The target is the aegerolysin Aa-Pri1.

Target sequence: MAYKQWIGIKNRSRLRRGDIRIKDAKLVSGKFYRGSKDNEITPSEINKIVIAPQSEASVHSCGRSDEARGTEGQYTLYEWNGTHETKICQVYWSAPWGAYSNVLSIRDWDPNTSDYSVIKDDVQQDSTIGNVEVVIAKLA

Starting nanobody, numbered sequentially along the chain: EVQLVESGGGLVQAGGSLRLSCVASGITDSLDAMAWYRQPPGNERDWVATIGERGTAYADSVKGRFTVSRDNAKNTLYLQMNSLEPEDTATYYCWDPDRRIWGQGTLVTVSS

Here is the predicted structure of the unmutated complex.
């Protein structure tokens, strides 16, 4: 059942100031949920997530029980300092149904040029992705 | 107060190996996400390797030659550097994003 393909991404802010916020949440397949997999939420609800400095928030997604596709999607993290938004990165995942070709990628981000440090967990290829962390800080 | 102290740098011939250490002192918990960066003489800082709670990532230029690891019992981050090349010459820094601190750096010089 595609419910077994799921991801929980804990976005941990280590910024001193400014919120980390989400926009452009999008699914190629599956659904977002909160708490229980039966409690589906929309991409718009994901886009309302605000992560205070030194805090964290999680994004959860799973496959749909009536589809053989797992979960695949993305969202954009940005910093909001009260007057200006600055893009941090795009978080992309894929936990396909039927095979463990799992992906968690940080996109639109270059570790050599970004003002942000973004460190993510690896994903295993012998089970669903499950819980992973993404840690965000400023380098200076 | 938390401090990161790198060590293990030095002069080595091309093809050689070094192991860098980054010891965290003054912490009340364990290390988690950590990274190695380097700054070649006269150049901008480059990312080298990252270790998360689970898993690791490497810059293409070091993949297959460098290995990052962590010993949480000793609050120490390591970078094993094999098959060193002159282009690896740099000051190497550890970075702790949870505590937002840099180490002081350790110089690695690779002679041809």
């Amino acid at each position: 059942m595609a419910y077994k393909q799921w991801i929980g991404i804990k976005n941990r802010s280590r910024l001193r100031r400014g919120d980390i916020r989400i926009k452009d949440a999008k699914l190629v397949s599956g659904k977002f949920y909160r708490g229980s997999k039966d409690n589906e939420i929309t991409p718009s609800e994901i886009n309302k997530i605000v992560i205070a400095p030194q805090s964290e928030a999680s994004v959860h997604s799973c496959g749909r029980s009536d589809e053989a596709r797992g979960t695949e999607g993305q969202y954009t993290l940005y910093e909001w300092n009260g007057t200006h938004e600055t893009k941090i990165c795009q978080v992309y995942w894929s936990a396909p149904w039927g095979a463990y070709s799992n992906v968690l990628s940080i996109r639109d981000w270059d570790p050599n040029t970004s003002d942000y440090s973004v460190i993510k967990d690896d994903v295993q290829q012998d089970s669903t992705i499950g819980n992973v962390e993404v840690v965000i800080a400023k380098l200076a | 107060e938390v401090q990161l102290v790198e060590s293990g740098g030095g002069l080595v011939q091309a093809g050689g190996s070094l192991r860098l250490s980054c010891v965290a002192s003054g912490i009340t918990d364990s290390l988690d996400a950590m990274a190695w960066y380097r700054q070649p003489p006269g150049n901008e800082r480059d990312w080298v390797a990252t270790i998360g709670e689970r898993g690791t990532a490497y810059a293409d230029s070091v993949k297959g030659r460098f290995t990052v690891s962590r010993d949480n019992a000793k609050n120490t981050l390591y970078l094993q550097m094999n098959s060193l090349e002159p282009e690896d010459t740099a000051t190497y820094y550890c970075w702790d994003p949870d505590r937002r601190i840099w180490g002081q750096g350790t110089l690695v010089t690779v002679s041809s």

All structures and binding changes described here come from computational prediction, and none has been measured.

The first candidate carries D32→Y in CDR1 and R54→Q in CDR2. Once these mutations are introduced, the predicted interaction with the target is essentially unaltered. The binder's D32 forms a salt bridge with target R12 but also lies near the like-charged E133, and tyrosine makes no stable contact in its place. Q54 keeps the arginine's contacts with target D121, D122 and N131 and adds a hydrogen bond to D121. Much of this attachment runs through backbone atoms, which may explain why it survives. The starting design remains the running best.

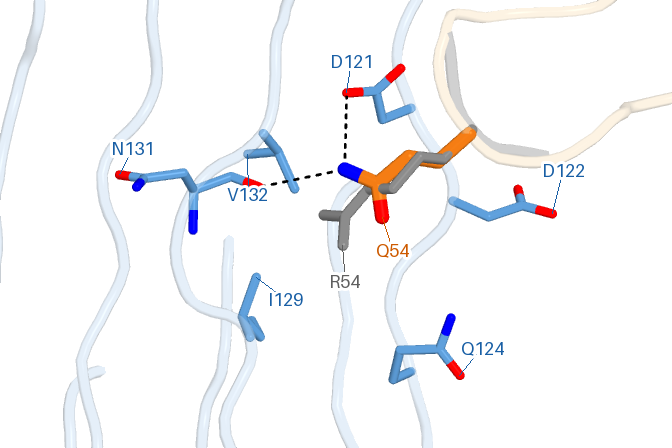
R54→Q beside target D121, D122 and N131, with the old side chain in gray, the new one in orange and target residues in blue. These views use one predicted model apiece and draw its polar contacts as dashes; the description keeps to bonds found in a majority of the models.

The next candidate has R100→N in CDR3. The predicted effect on binding is strongly detrimental. The binder's R100 lies against target R14 and R16 and hydrogen-bonds to Q54 and the backbone of R14, despite sharing their positive charge. With asparagine there, the model finds no reliable placement for the nanobody. The starting design may depend on the arginine's long reach, so R100 stays.

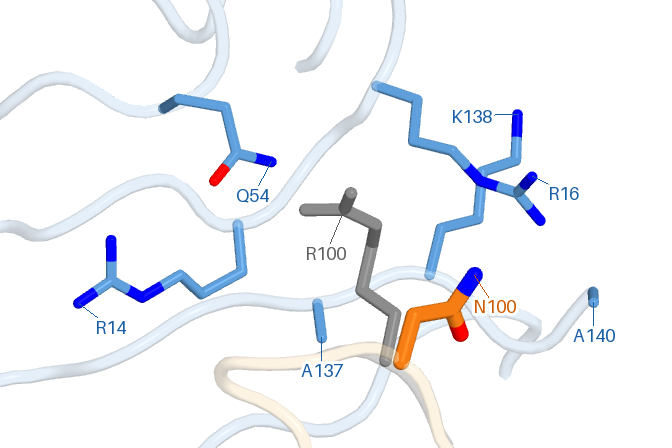
R100→N with target R14, R16 and Q54.

In silico, M34→T in CDR1 should not appreciably alter affinity for the target. Methionine and threonine both only graze target I119, so there is little interface contact to gain or lose. The running best is unchanged.

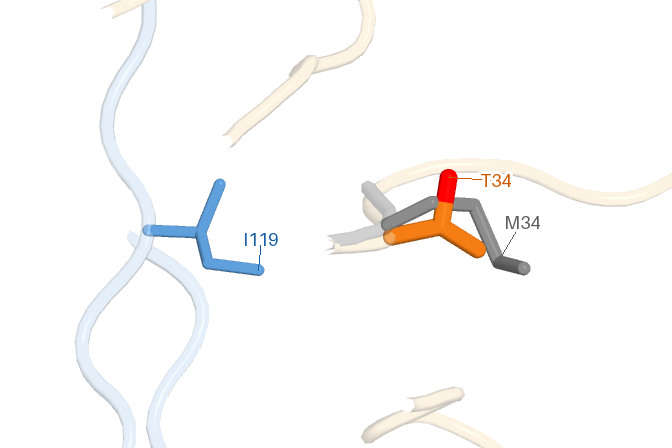
M34→T with target I119.

With R100→D introduced, the binder's predicted affinity falls sharply. On charge alone, aspartate should suit target R14 and R16 better than arginine does. However, it cannot reach as far as the side chain that hydrogen-bonds to target Q54 and the R14 backbone, and no dependable complex emerges. In this design, a complementary charge apparently cannot make up for what the arginine supplies, and the mutation is dropped.

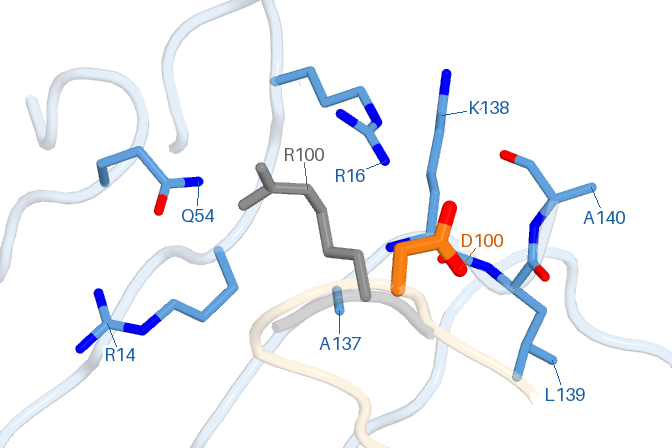
R100→D, laid onto the earlier design's pose, with target R14, R16 and Q54.

Predicted affinity for the P97→L variant goes up. This CDR3 position faces a largely nonpolar patch on the target's strands, where proline contacts I119 and V135. Leucine keeps I119 and rests against S117 and A137 instead of V135. Nearby, the binder's A33 loses contact with target I119, while its E53 gives up both a backbone hydrogen bond and an unfavorable charge pairing with target D121. The gain may come from keeping a nonpolar side chain on the patch while freeing the loop from proline's rigid ring. This candidate becomes the running best.

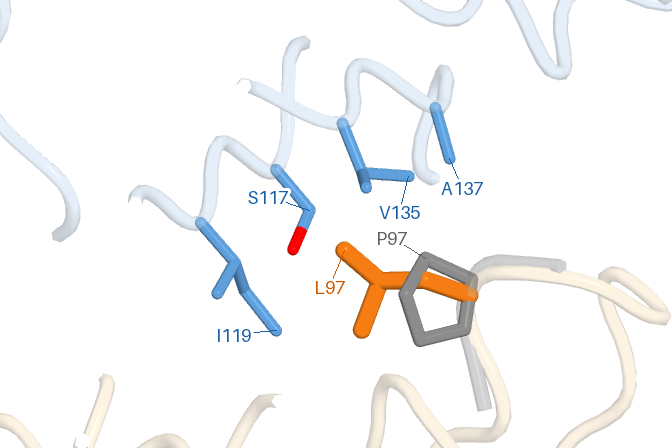
P97→L with target S117, I119, V135 and A137.

Once G55→T in CDR2 and R100→V in CDR3 are introduced together, the modelled interaction stays about as strong. Glycine hardly reaches target D122, whereas threonine hydrogen-bonds to it and also contacts I119. Valine gives up the arginine's hydrogen bond to the target R14 backbone and removes the like charge near R16, with which it makes a backbone hydrogen bond. The binder's D32 also loses its salt bridge to target R12. Gains and losses may cancel, or L97 may make R100 less necessary. Neither mutation is kept.

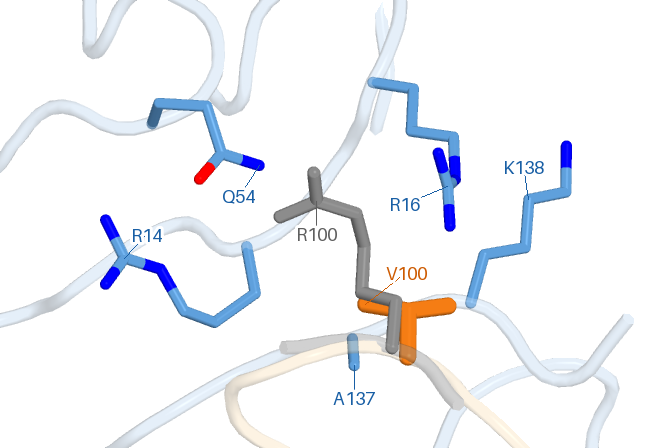
R100→V with target R14, R16 and Q54.

The combined effect of T50→R in CDR2 and R100→N on predicted binding is severely detrimental. The binder's T50 sits against target I119, a nonpolar contact that a long, charged arginine would probably disturb. Asparagine at 100 again removes the side chain lying along target R16. The model cannot settle on a binding mode, and the loss cannot be assigned to either mutation, although R100→N alone is damaging in the starting design. The P97→L design remains the running best.

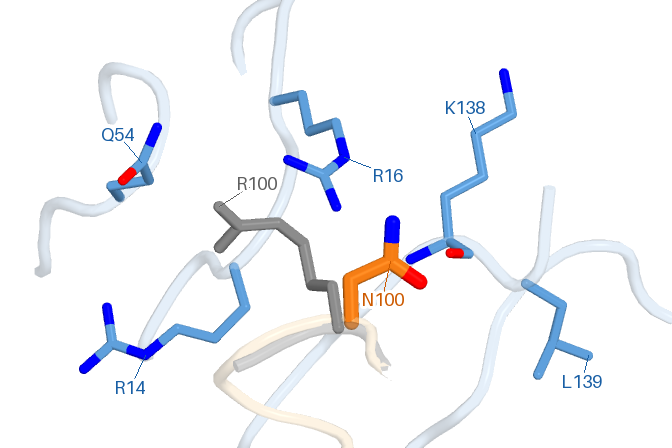
R100→N, laid onto the earlier design's pose, with target R14, R16 and Q54.

In silico, L97→E should greatly lower affinity for the target. The binder's leucine covers target S117, I119 and A137, and the glutamate variant yields no trustworthy complex. A carboxylate on this patch would probably have to shed water without finding a positive partner close enough to compensate. L97 is retained.

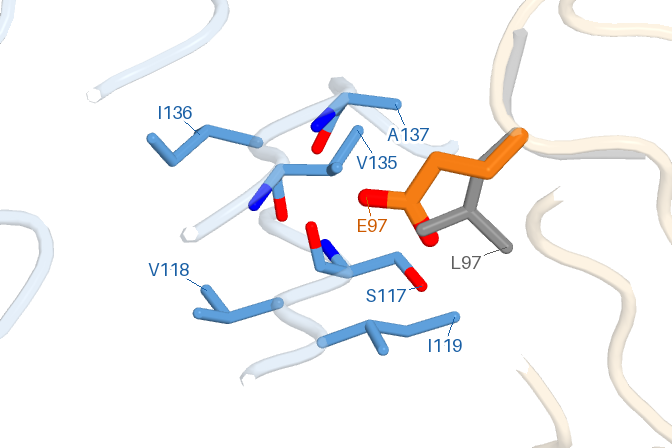
L97→E, laid onto the earlier design's pose, with target S117, I119, V135 and A137.

With E53→R introduced in CDR2, the computed affinity rises. The binder's glutamate sits close to target E133, pairing one negative charge with another. Arginine instead forms salt bridges with both D121 and E133 of the target and lies against them. The likely reason for the gain is that this acidic pair suits a long, positive side chain, which turns repulsion into attraction. The new running best carries R53 and L97.

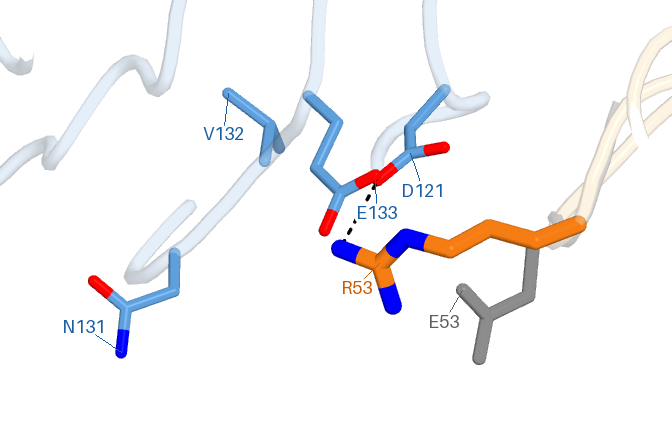
E53→R with target D121 and E133.

Predicted affinity for the R100→D variant of this running best stays about the same. Aspartate gives up the arginine's hydrogen bonds to target Q54 and the R14 backbone, but makes a salt bridge and a backbone hydrogen bond with R16. There are smaller shifts elsewhere, including the loss of the backbone hydrogen bond between binder W47 and target N112. The same mutation is very damaging in the starting design, so R53 and L97 seem to hold the nanobody well enough for position 100 to exchange one set of contacts for another. With no clear gain, R100 stays.

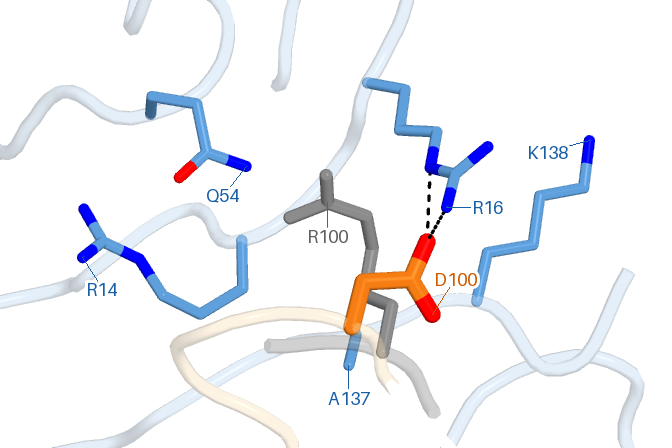
R100→D with target R14, R16 and Q54.

Once D98→N is introduced in CDR3, the predicted interaction persists much as before. The binder's D98 forms salt bridges with target R12 and R14, and asparagine replaces these with a hydrogen bond to R14. The salt bridge from binder D32 to target R12 also disappears, while the binder's L97 gains contact with target R14 and V135. These charge pairs appear to contribute little on balance, perhaps because water competes for them. The mutation is not carried forward.

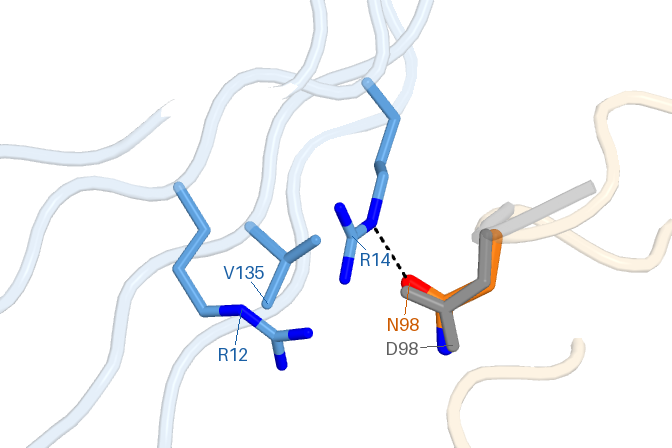
D98→N with target R12, R14 and V135.

The effect of pairing T50→V with R53→G, both in CDR2, is a large drop in predicted binding. Valine is close to threonine in shape and keeps the contact with target I119. Glycine loses the arginine's salt bridges to target D121 and E133 and only brushes D121. The contacts point to position 53 as the likelier cause, though neither mutation is tested alone. The running best keeps T50 and R53.

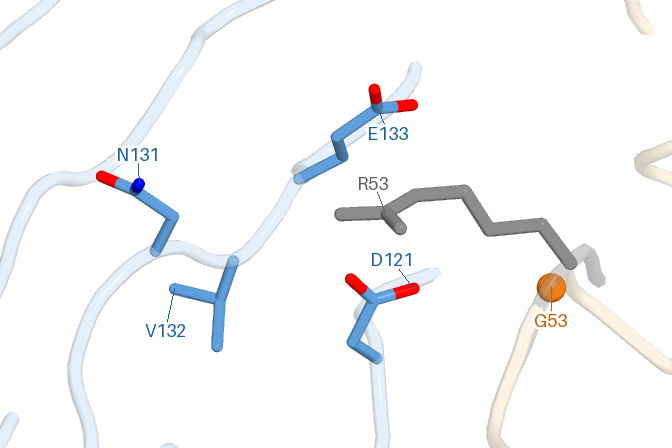
R53→G with target D121 and E133.

In silico, W95→M in CDR3 should lower affinity substantially. The binder's tryptophan hydrogen-bonds to target S117 and spreads across S117, K138 and L139, of which methionine retains only L139. The disturbance extends to the binder's L97, which leaves target I119, and its R53, which loses the salt bridge to target D121. New hydrogen bonds from binder R100 to the backbone of target K138 and A140 do not compensate. A flexible hydrophobic chain seems a poor substitute for the broad indole ring, and W95 stays.

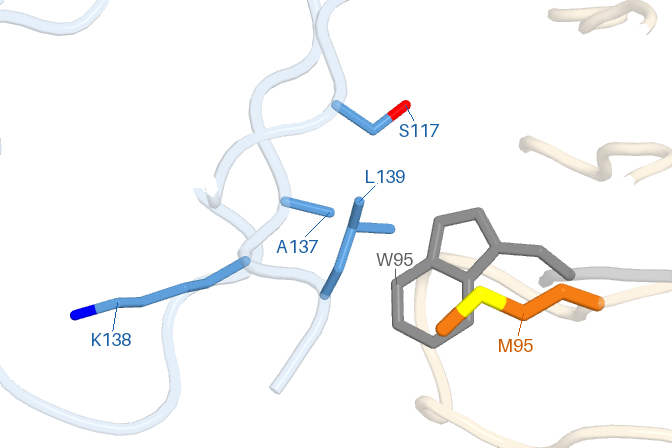
W95→M with target S117, K138 and L139.

With W95→Q introduced, the modelled affinity also falls steeply. Glutamine preserves the hydrogen bond to target S117 but loses the tryptophan's close fit against S117, K138 and L139, and the binder's L97 again comes off target I119. Methionine keeps some nonpolar contact and glutamine keeps the hydrogen bond, yet neither is enough. This suggests that the ring's size and shape matter, both for covering the target and for positioning the rest of CDR3. The running best is unchanged.

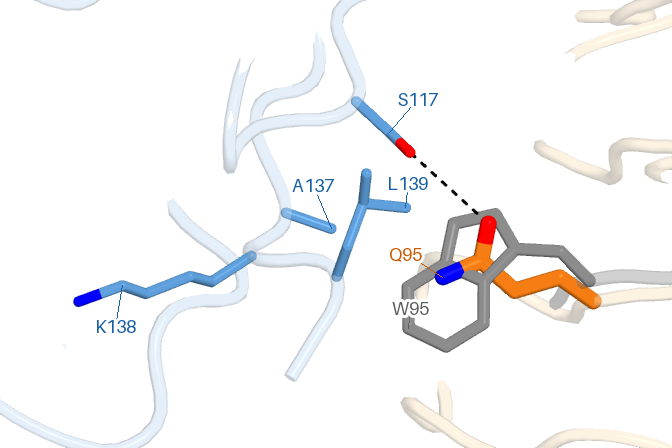
W95→Q with target S117, K138 and L139.

Predicted affinity for the variant combining R54→V and L97→E goes down a long way. In the running best, the binder's R54 has a salt bridge to target D121 and hydrogen bonds to the backbone of D122 and N131, while its L97 covers target S117, I119 and A137. No credible bound arrangement is found for the variant. Glutamate at 97 is highly damaging by itself in an earlier design and could account for this result, so little can be concluded about valine at 54. Both mutations are discarded.

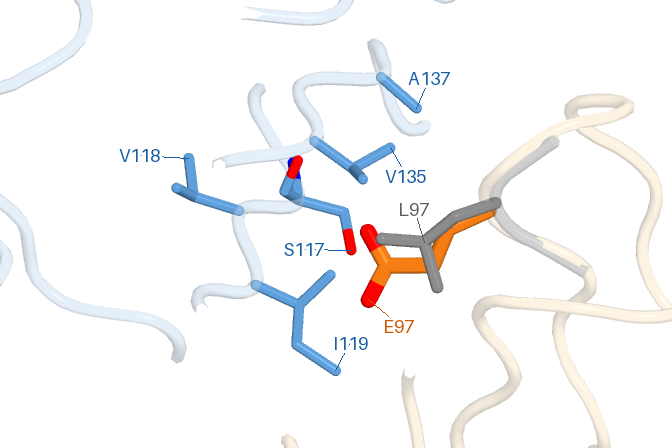
L97→E, laid onto the earlier design's pose, with target S117, I119, V135 and A137.

Once M34→T and L97→A are introduced, the predicted interaction strengthens. T34 just reaches target I119, where methionine has no stable contact. Alanine at 97 trades the leucine's firm contacts for light ones with target R14, S117, I119, V135 and A137. Around it, the binder's A33 settles against target I119 and V135 and its R100 against target R14, although its D32 loses the salt bridge to target R12. A smaller residue at 97 may let the neighboring loops sit closer. M34→T alone is neutral in the starting design, which hints that alanine matters more, but the two are not separated in this background. Both enter the running best.

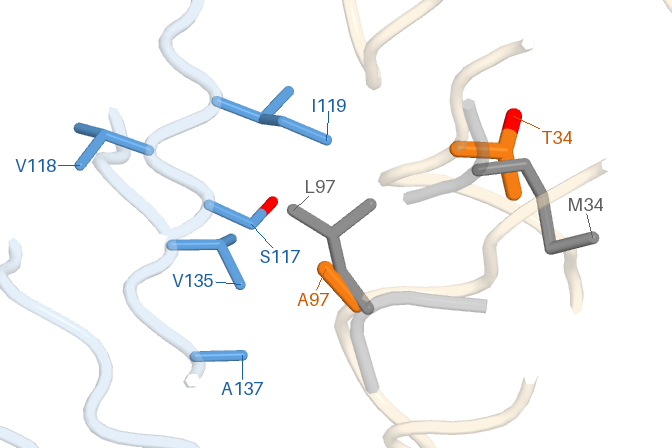
L97→A and M34→T with target S117, I119, V135 and A137.

The predicted effect of R54→K together with D98→I is roughly neutral. Lysine loses the salt bridge to target D121 but still lies against it and keeps the hydrogen bonds to the backbone of D122 and N131. Isoleucine gives up the aspartate's salt bridges to target R12 and R14, making a backbone hydrogen bond with R14 and a nonpolar contact with V135 instead. As with asparagine, the charge at binder position 98 appears dispensable. Neither mutation is kept.

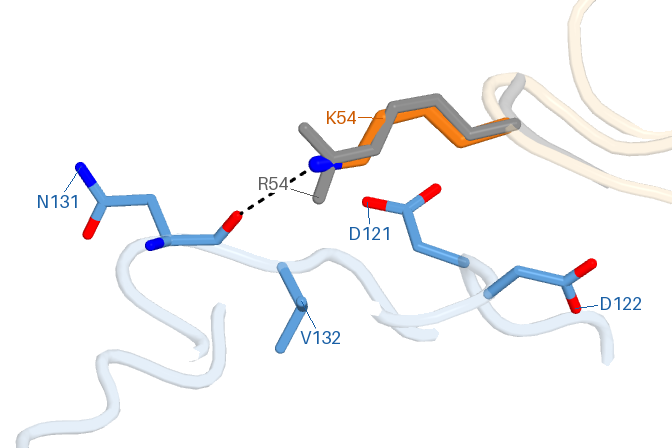
R54→K with target D121, D122 and N131.

In silico, R54→K alone should leave affinity about where it is. Lysine again loses the salt bridge to target D121, and here also the hydrogen bond to the N131 backbone. It keeps the contact with D121 and the backbone pairing with D122. Glutamine preserves these too, which suggests they matter more than the arginine's charged tip. R54 stays.

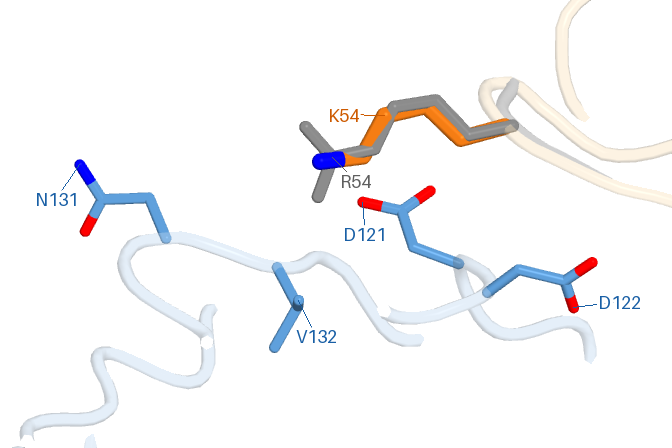
R54→K with target D121, D122 and N131.

The best design overall carries M34→T, E53→R and P97→A. It has a confidently modelled interface and is predicted to bind much better than the starting nanobody.

Final sequence: EVQLVESGGGLVQAGGSLRLSCVASGITDSLDATAWYRQPPGNERDWVATIGRRGTAYADSVKGRFTVSRDNAKNTLYLQMNSLEPEDTATYYCWDADRRIWGQGTLVTVSS

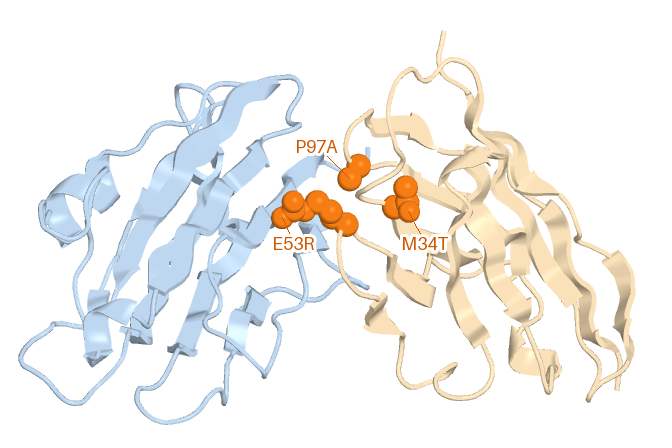
The final complex, with the target in pale blue, the binder in pale orange and the side chains that differ from the start as orange spheres.

Against this target, the predictions favor tryptophan at binder position 95, covering target S117, K138 and L139, and arginine at 53, bridging the acidic D121 and E133. Between these sites, the target's I119, V135 and A137 form a patch that suits nonpolar residues. Alanine at binder position 97, together with T34, does best there, and leucine does better than proline. The binder's A33 and T50 also rest on this patch, while framework residues Y37 and W102 contact target L139 and W47 contacts target P111. Of these, only T50 is varied, and never alone.

The predictions are more permissive at binder position 54, where glutamine and lysine preserve the backbone pairing with target D122, and at 32 and 98, whose salt bridges seem expendable. Position 100 depends on context. Arginine appears necessary in the starting design, but valine (alongside T55) and aspartate are tolerated in improved ones. The predictions argue against glutamate at 97, methionine or glutamine at 95, an acidic residue at 53 and, less certainly, glycine at 53 or asparagine at 100.